Biochemist: A loop proline marks one edge of this site on nucleoside 2-deoxyribosyltransferase. How does the minibinder sit against it?

Target: MKKVYIAGPEVFFPDGADIIKRKGELARKYGFIANSFEAGDFPSEKFAFGMAISKANEDIMRGSDFVLANMTPFRGVSTDVGTAYEIGFMCALGKDAFAYTNDPRFYDVRISDDYYAGKVGPAADGMIRGHSDGWMVEDHTMVDNLMLDGGIIARGGLVARSPDGVTLPWSDLSVFELALKAARAFYDKAS

Starting binder: MDLEPVDARLVSYGRFSENSRIAIVVAGGEFLVAILDYDPDADPDDEDDPVYSASVESDDYDYELDLYMPGGEPRVKARARRRR

Computed backbone of the complex, before any changes:
Amino acid sequence: MKKVYIAGPEVFFPDGADIIKRKGELARKYGFIANSFEAGDFPSEKFAFGMAISKANEDIMRGSDFVLANMTPFRGVSTDVGTAYEIGFMCALGKDAFAYTNDPRFYDVRISDDYYAGKVGPAADGMIRGHSDGWMVEDHTMVDNLMLDGGIIARGGLVARSPDGVTLPWSDLSVFELALKAARAFYDKAS
Amino acid sequence: MDLEPVDARLVSYGRFSENSRIAIVVAGGEFLVAILDYDPDADPDDEDDPVYSASVESDDYDYELDLYMPGGEPRVKARARRRR
Repeated sequence: MKKVYIAGPEVFFPDGADIIKRKGELARKYGFIANSFEAGDFPSEKFAFGMAISKANEDIMRGSDFVLANMTPFRGVSTDVGTAYEIGFMCALGKDAFAYTNDPRFYDVRISDDYYAGKVGPAADGMIRGHSDGWMVEDHTMVDNLMLDGGIIARGGLVARSPDGVTLPWSDLSVFELALKAARAFYDKAS
Repeated sequence: MDLEPVDARLVSYGRFSENSRIAIVVAGGEFLVAILDYDPDADPDDEDDPVYSASVESDDYDYELDLYMPGGEPRVKARARRRR
């Protein structure tokens, strides 16, 4: 049975433990073993605690076969940075990667709407840029930064996204389940 | 019962292998997960654009999916018939 590293910012939520438990139950439904970090006896000093969590998560990733990452935007227009690191870590180890997002928008639309309040437009260089700073709006018909989508897709995975044009709440796992179906199909055909 | 065109859209697209693709498709109101294999016989319109095909069954319908790349942009077409 393949072991999945389920990545996402849900550990930060008041209801995060319930969401993570439900993700594990769904992963088992599709024939996967959910590798997840359990709370343990960690140092009480905040720097030492952070170092220990970082090491523990990397050790779990080394023991996993693939990552399934929540790329729903967290505290901004992009994937949680810890989750983004975990995608990159697994890709660098030569492991498979899948992701999902509960935000139906491509990255360029999300940057325009949520960062610039729609105040973007074509510049003389042919790029779309924010009116306030002139920064380019990235548009590769991808869910997030090209390093994330690209890393996943190059390894044969995909980023499942919310299909109905509606942003779904963090606790809605229907798109996560679509990503599990894709991972199941991937491993069934590869064998 | 004959396969009839149905509205379809590509929700998610990935590379499964050199000759196969993985996709999530909405067709006939259903979410379909498919791995589509290169179909060398399937392109009378543009012989430079590869087509990847799959058959997918749901509870009520059989689907035939074609994923194609006009100008490098992935698109999907679907046909369906009701299962007996």

Structural biologist: All structures and binding outcomes here are computed, not measured. The binder has 84 residues, so higher numbers belong to the target. Its first strand hydrogen-bonds along the target loop from V159 to that proline, P163. Two more strands cover this loop and the neighbouring helix, where binder F16 meets F186.

Biochemist: Would S12→D be a step backward?

Structural biologist: Yes, predicted binding worsens greatly. Binder S12 rests against target L158 and hydrogen-bonds to the backbone of V159 and R161. With aspartate, no reliable binding arrangement emerges. A charge probably fits poorly where a small hydroxyl tucks against backbone.

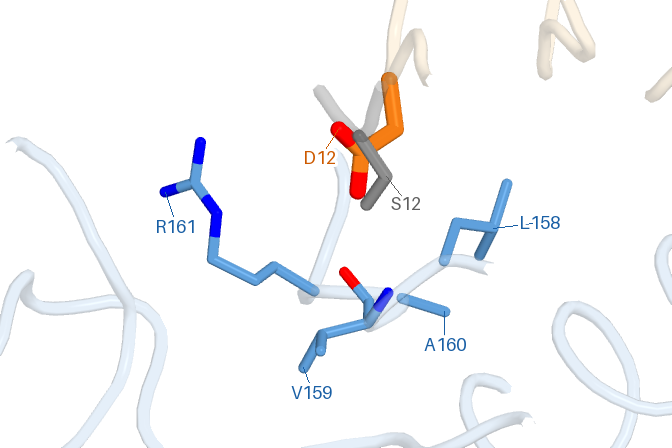
S12→D, with the old side chain gray, the new one orange, and target L158, V159, A160 and R161 blue. In every panel, a dashed line is a polar contact in that particular model; some don't hold up in repeat predictions, and the text doesn't count them.

Biochemist: What would you anticipate from D37→L?

Structural biologist: A predicted decline. Binder D37 forms a salt bridge with target K189, which leucine cannot make. That loss is the likely cause, though the variant's placement is uncertain.

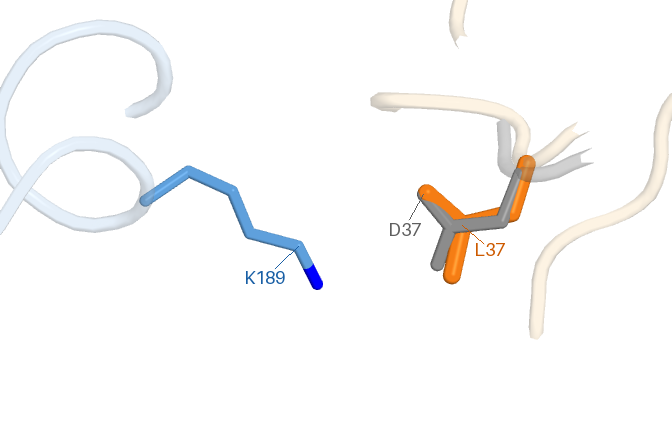
D37→L beside target K189.

Biochemist: Is binding enhanced by Y13→L?

Structural biologist: Yes, greatly, according to the prediction. Both side chains on the first strand only graze target I153 and L158, so the contacts don't explain the gain. This variant becomes the working design.

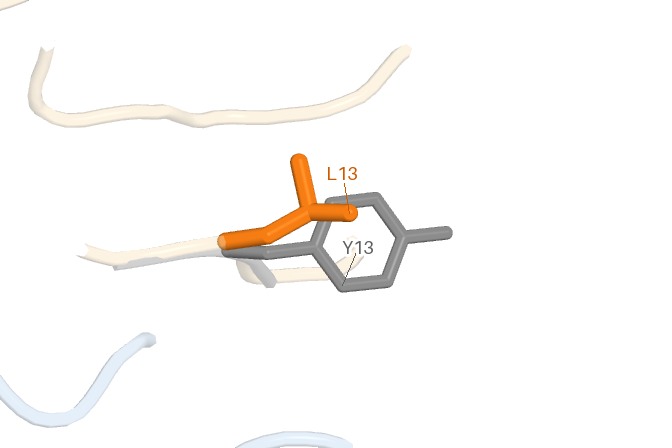
Y13→L, with no target residue near enough to be drawn.

Biochemist: Quick check on F16→H: gain, loss, or wash?

Structural biologist: A predicted wash. Histidine in this binder loop retains contact with target F186 and K189 and adds a backbone hydrogen bond to G156. Elsewhere, target D164 gains a salt bridge with binder R9 and contact with F31. The extra contacts bring no clear benefit, and F16 stays.

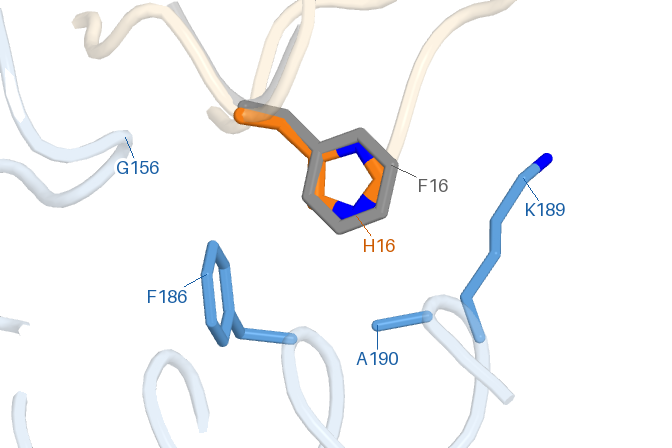
F16→H with target G156, F186, K189 and A190.

Biochemist: Would you expect R9→I/V11→W/F16→Y to loosen the hold?

Structural biologist: Yes, the predicted hold loosens sharply, leaving no dependable pose. In the working design, R9 hydrogen-bonds to the backbone of target P163, V11 lies against R161 and P163, and F16 meets F186 and K189. Losing arginine's bond or crowding the strand with tryptophan could hurt, but no single mutation can be blamed.

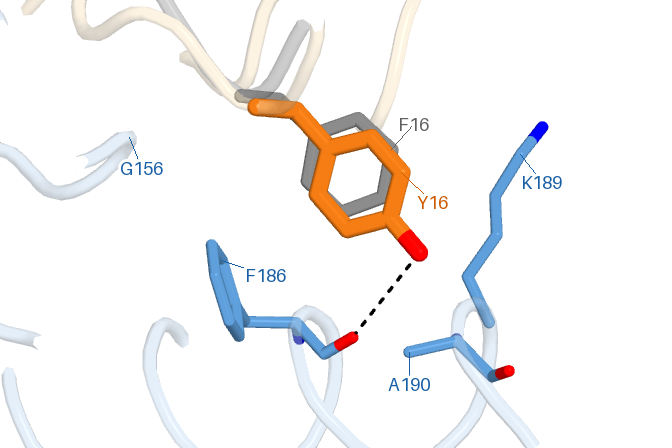
F16→Y, one of this variant's mutations, with target G156, F186, K189 and A190.

Biochemist: Would I35→E set the binder back?

Structural biologist: Yes, predicted binding is far worse. Binder I35, on the third strand, covers target A185 and K189. The glutamate variant cannot be placed with confidence. Despite the nearby lysine, this spot probably suits a nonpolar group lying against alanine and the lysine's hydrocarbon stem.

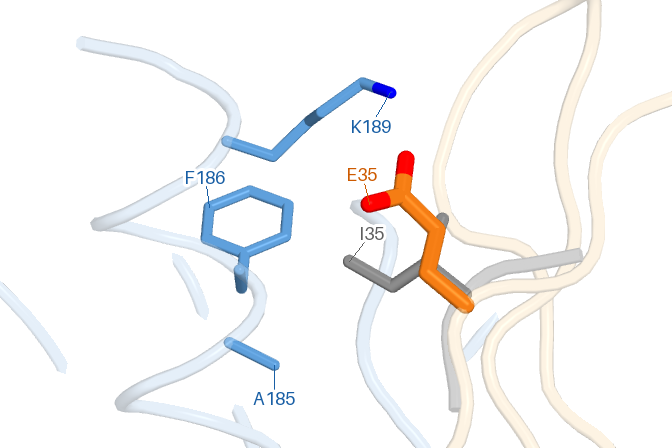
I35→E with target A185, F186 and K189.

Biochemist: What outcome would you anticipate for V11→Y/I22→E/V33→W?

Structural biologist: A steep predicted decline, with no trustworthy pose. Beforehand, binder V11 lines the target loop, I22 contacts L158 and A182, and V33 contacts K181 and A182. Burying a charge and adding two large rings could each disrupt that fit, but their effects aren't separated.

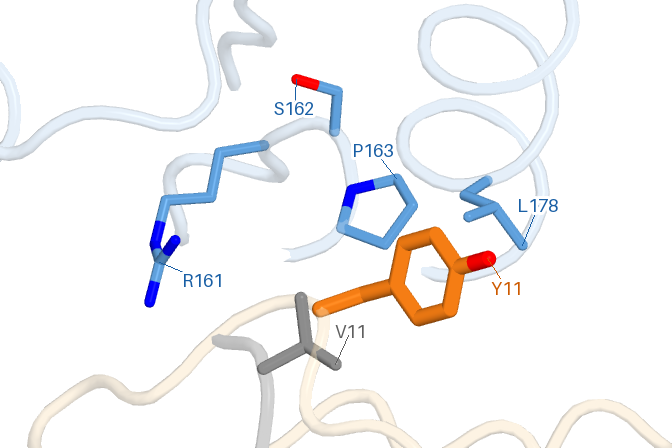
V11→Y, one of this variant's mutations, with target R161, S162, P163 and L178.

Biochemist: Does I22→M/F31→I/V33→A enhance binding?

Structural biologist: No, it is predicted to be much diminished. Methionine keeps target L158 and A182 and also reaches F98 and F186. However, binder position 31 loses P163, position 33 loses A182, and I35 loses A185. The third strand seems to sit less snugly under the combined changes.

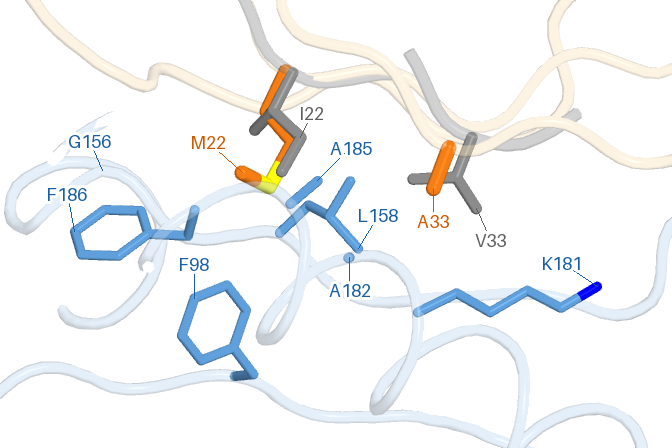
I22→M and V33→A amid target residues including F98, L158, K181, A182 and F186.

Biochemist: And V26→A: gain, loss, or wash?

Structural biologist: A predicted loss. Binder V26, on the second strand, brushes target P163, while alanine makes no lasting contact here. Binder V11 also loses its packing against R161, although R9 gains a salt bridge to D164. Valine may support its neighbours in this particular setting.

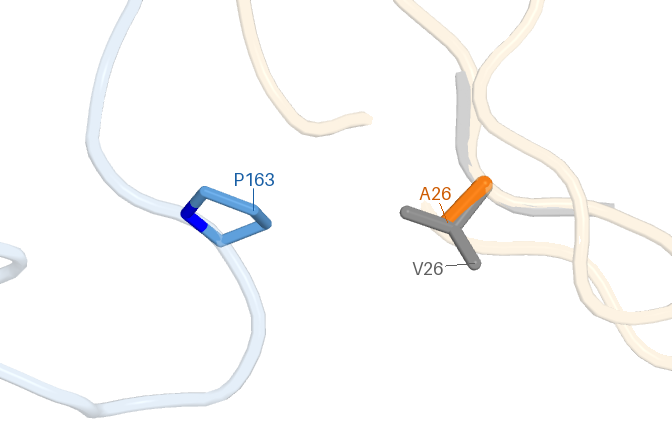
V26→A near target P163.

Biochemist: Would F31→I alone loosen the hold?

Structural biologist: No, the predicted hold tightens. Isoleucine keeps phenylalanine's contacts with target P163 and L178, though binder I24 loses L178. A smaller nonpolar group may fit more comfortably between loop and helix. This suggests the earlier triple containing it suffered from its other mutations or from the combination. F31→I joins Y13→L in the working design.

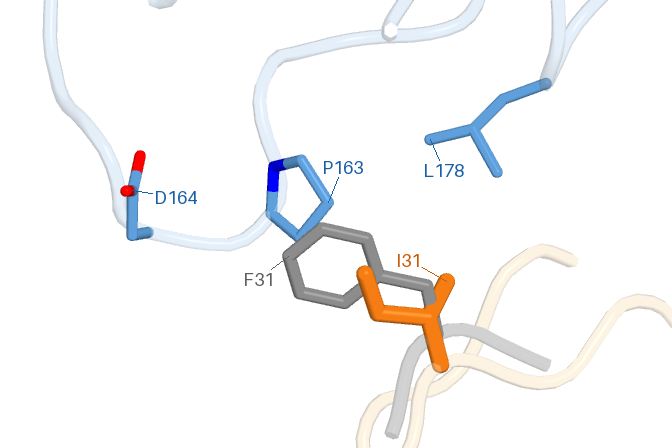
F31→I with target P163, D164 and L178.

Biochemist: Is I35→T a step backward?

Structural biologist: Yes, computed binding worsens. Threonine still touches target A185 and K189, but it is smaller and more polar. As with glutamate, the result suggests this patch prefers hydrophobic cover.

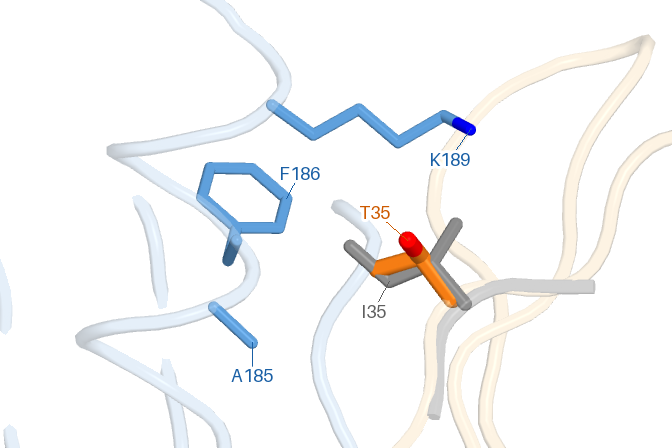
I35→T with target A185, F186 and K189.

Biochemist: What do you anticipate for I22→Y?

Structural biologist: A large predicted decline. Binder I22, on the second strand, nestles against target L158 and A182, and the tyrosine variant finds no convincing pose. Its long, polar-tipped ring is probably too much for that space.

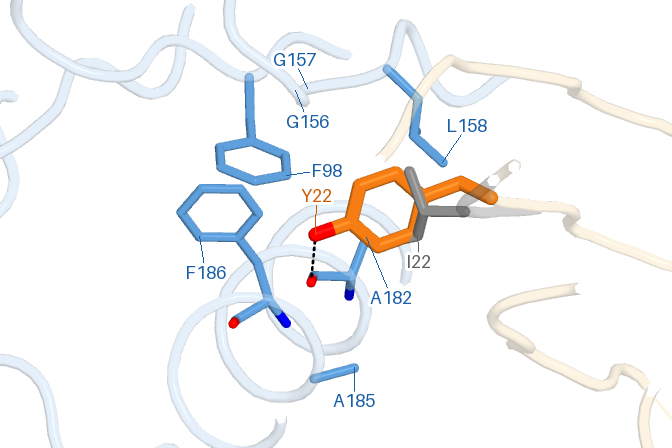
I22→Y amid target residues including F98, L158, A182 and F186.

Biochemist: Is binding enhanced by F16→R?

Structural biologist: No, it is essentially unaltered in the prediction. In the working design, F16 contacts target F186, K189 and A190. Arginine lies against the first two and hydrogen-bonds to their backbones, perhaps making up for the missing ring. It isn't carried forward.

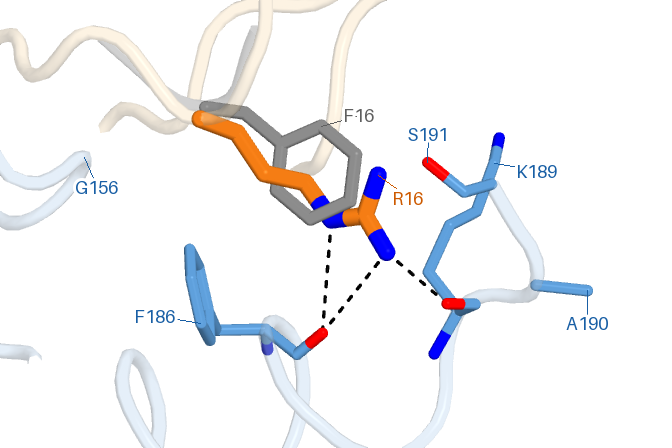
F16→R with target G156, F186, K189, A190 and S191.

Biochemist: Gain, loss, or wash for F16→I?

Structural biologist: A predicted loss. Isoleucine keeps target F186 but gives up K189 and A190, even as binder I24 regains L178. It may lack the reach that lets phenylalanine, histidine and arginine span the end of the helix.

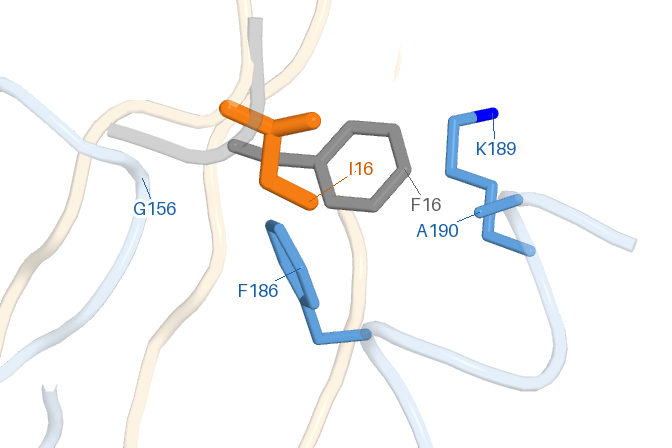
F16→I with target G156, F186, K189 and A190.

Biochemist: Would you expect F16→Y/V26→A/I31→A to loosen the hold?

Structural biologist: No, it is predicted to tighten, and all three are kept. Tyrosine retains target F186 and K189, hydrogen-bonds to the backbone of A190, and pairs its own backbone with G156. Binder A26 still grazes P163, and A31 still meets P163 and L178. The new bonds may help, but no mutation can take sole credit. V26→A was unfavorable alone, when position 31 was phenylalanine, so its cost is either outweighed or dependent on context.

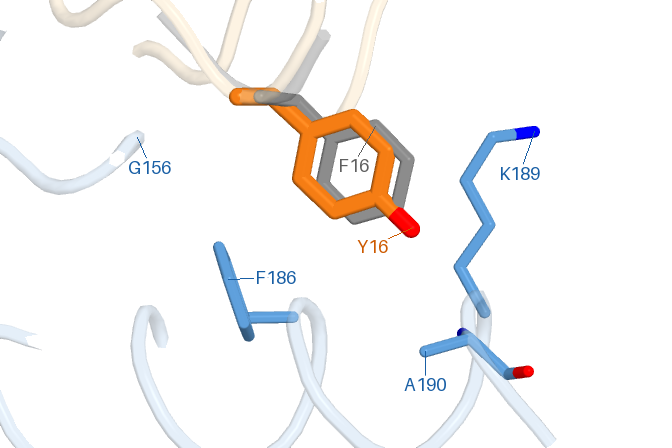
F16→Y, one of this variant's mutations, with target G156, F186, K189 and A190.

Biochemist: Which design ranks best overall?

Structural biologist: That one, carrying Y13→L/F16→Y/V26→A/F31→A relative to the start. Its predicted binding is far better than the starting binder's, and its interface is modelled with confidence.

Final binder: MDLEPVDARLVSLGRYSENSRIAIVAAGGEALVAILDYDPDADPDDEDDPVYSASVESDDYDYELDLYMPGGEPRVKARARRRR

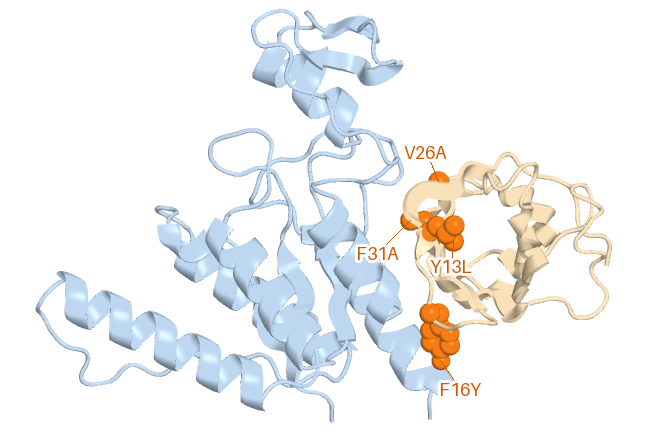
The final complex, with the target pale blue, the binder pale orange, and side chains that differ from the start as orange spheres.

Biochemist: So what does this target want from a binder?

Structural biologist: The predictions favor a strand hydrogen-bonded along the target loop through binder R9, V11 and a small, neutral S12. Beside it, they favor medium-sized hydrophobic residues, I22, I24, V33 and I35, covering target L158 and the helix face, with an acidic D37 to pair with K189.

Binder position 16 does best with a side chain that reaches both F186 and K189, tyrosine in the top design. Position 31 favors something nonpolar and smaller than phenylalanine against P163 and L178. Leucine is strongly preferred to tyrosine at 13, despite little direct contact.

The predictions argue against a negative charge at 12, a bulky ring at 22, polar residues at 35, a short branched side chain at 16, and removing the acid at 37.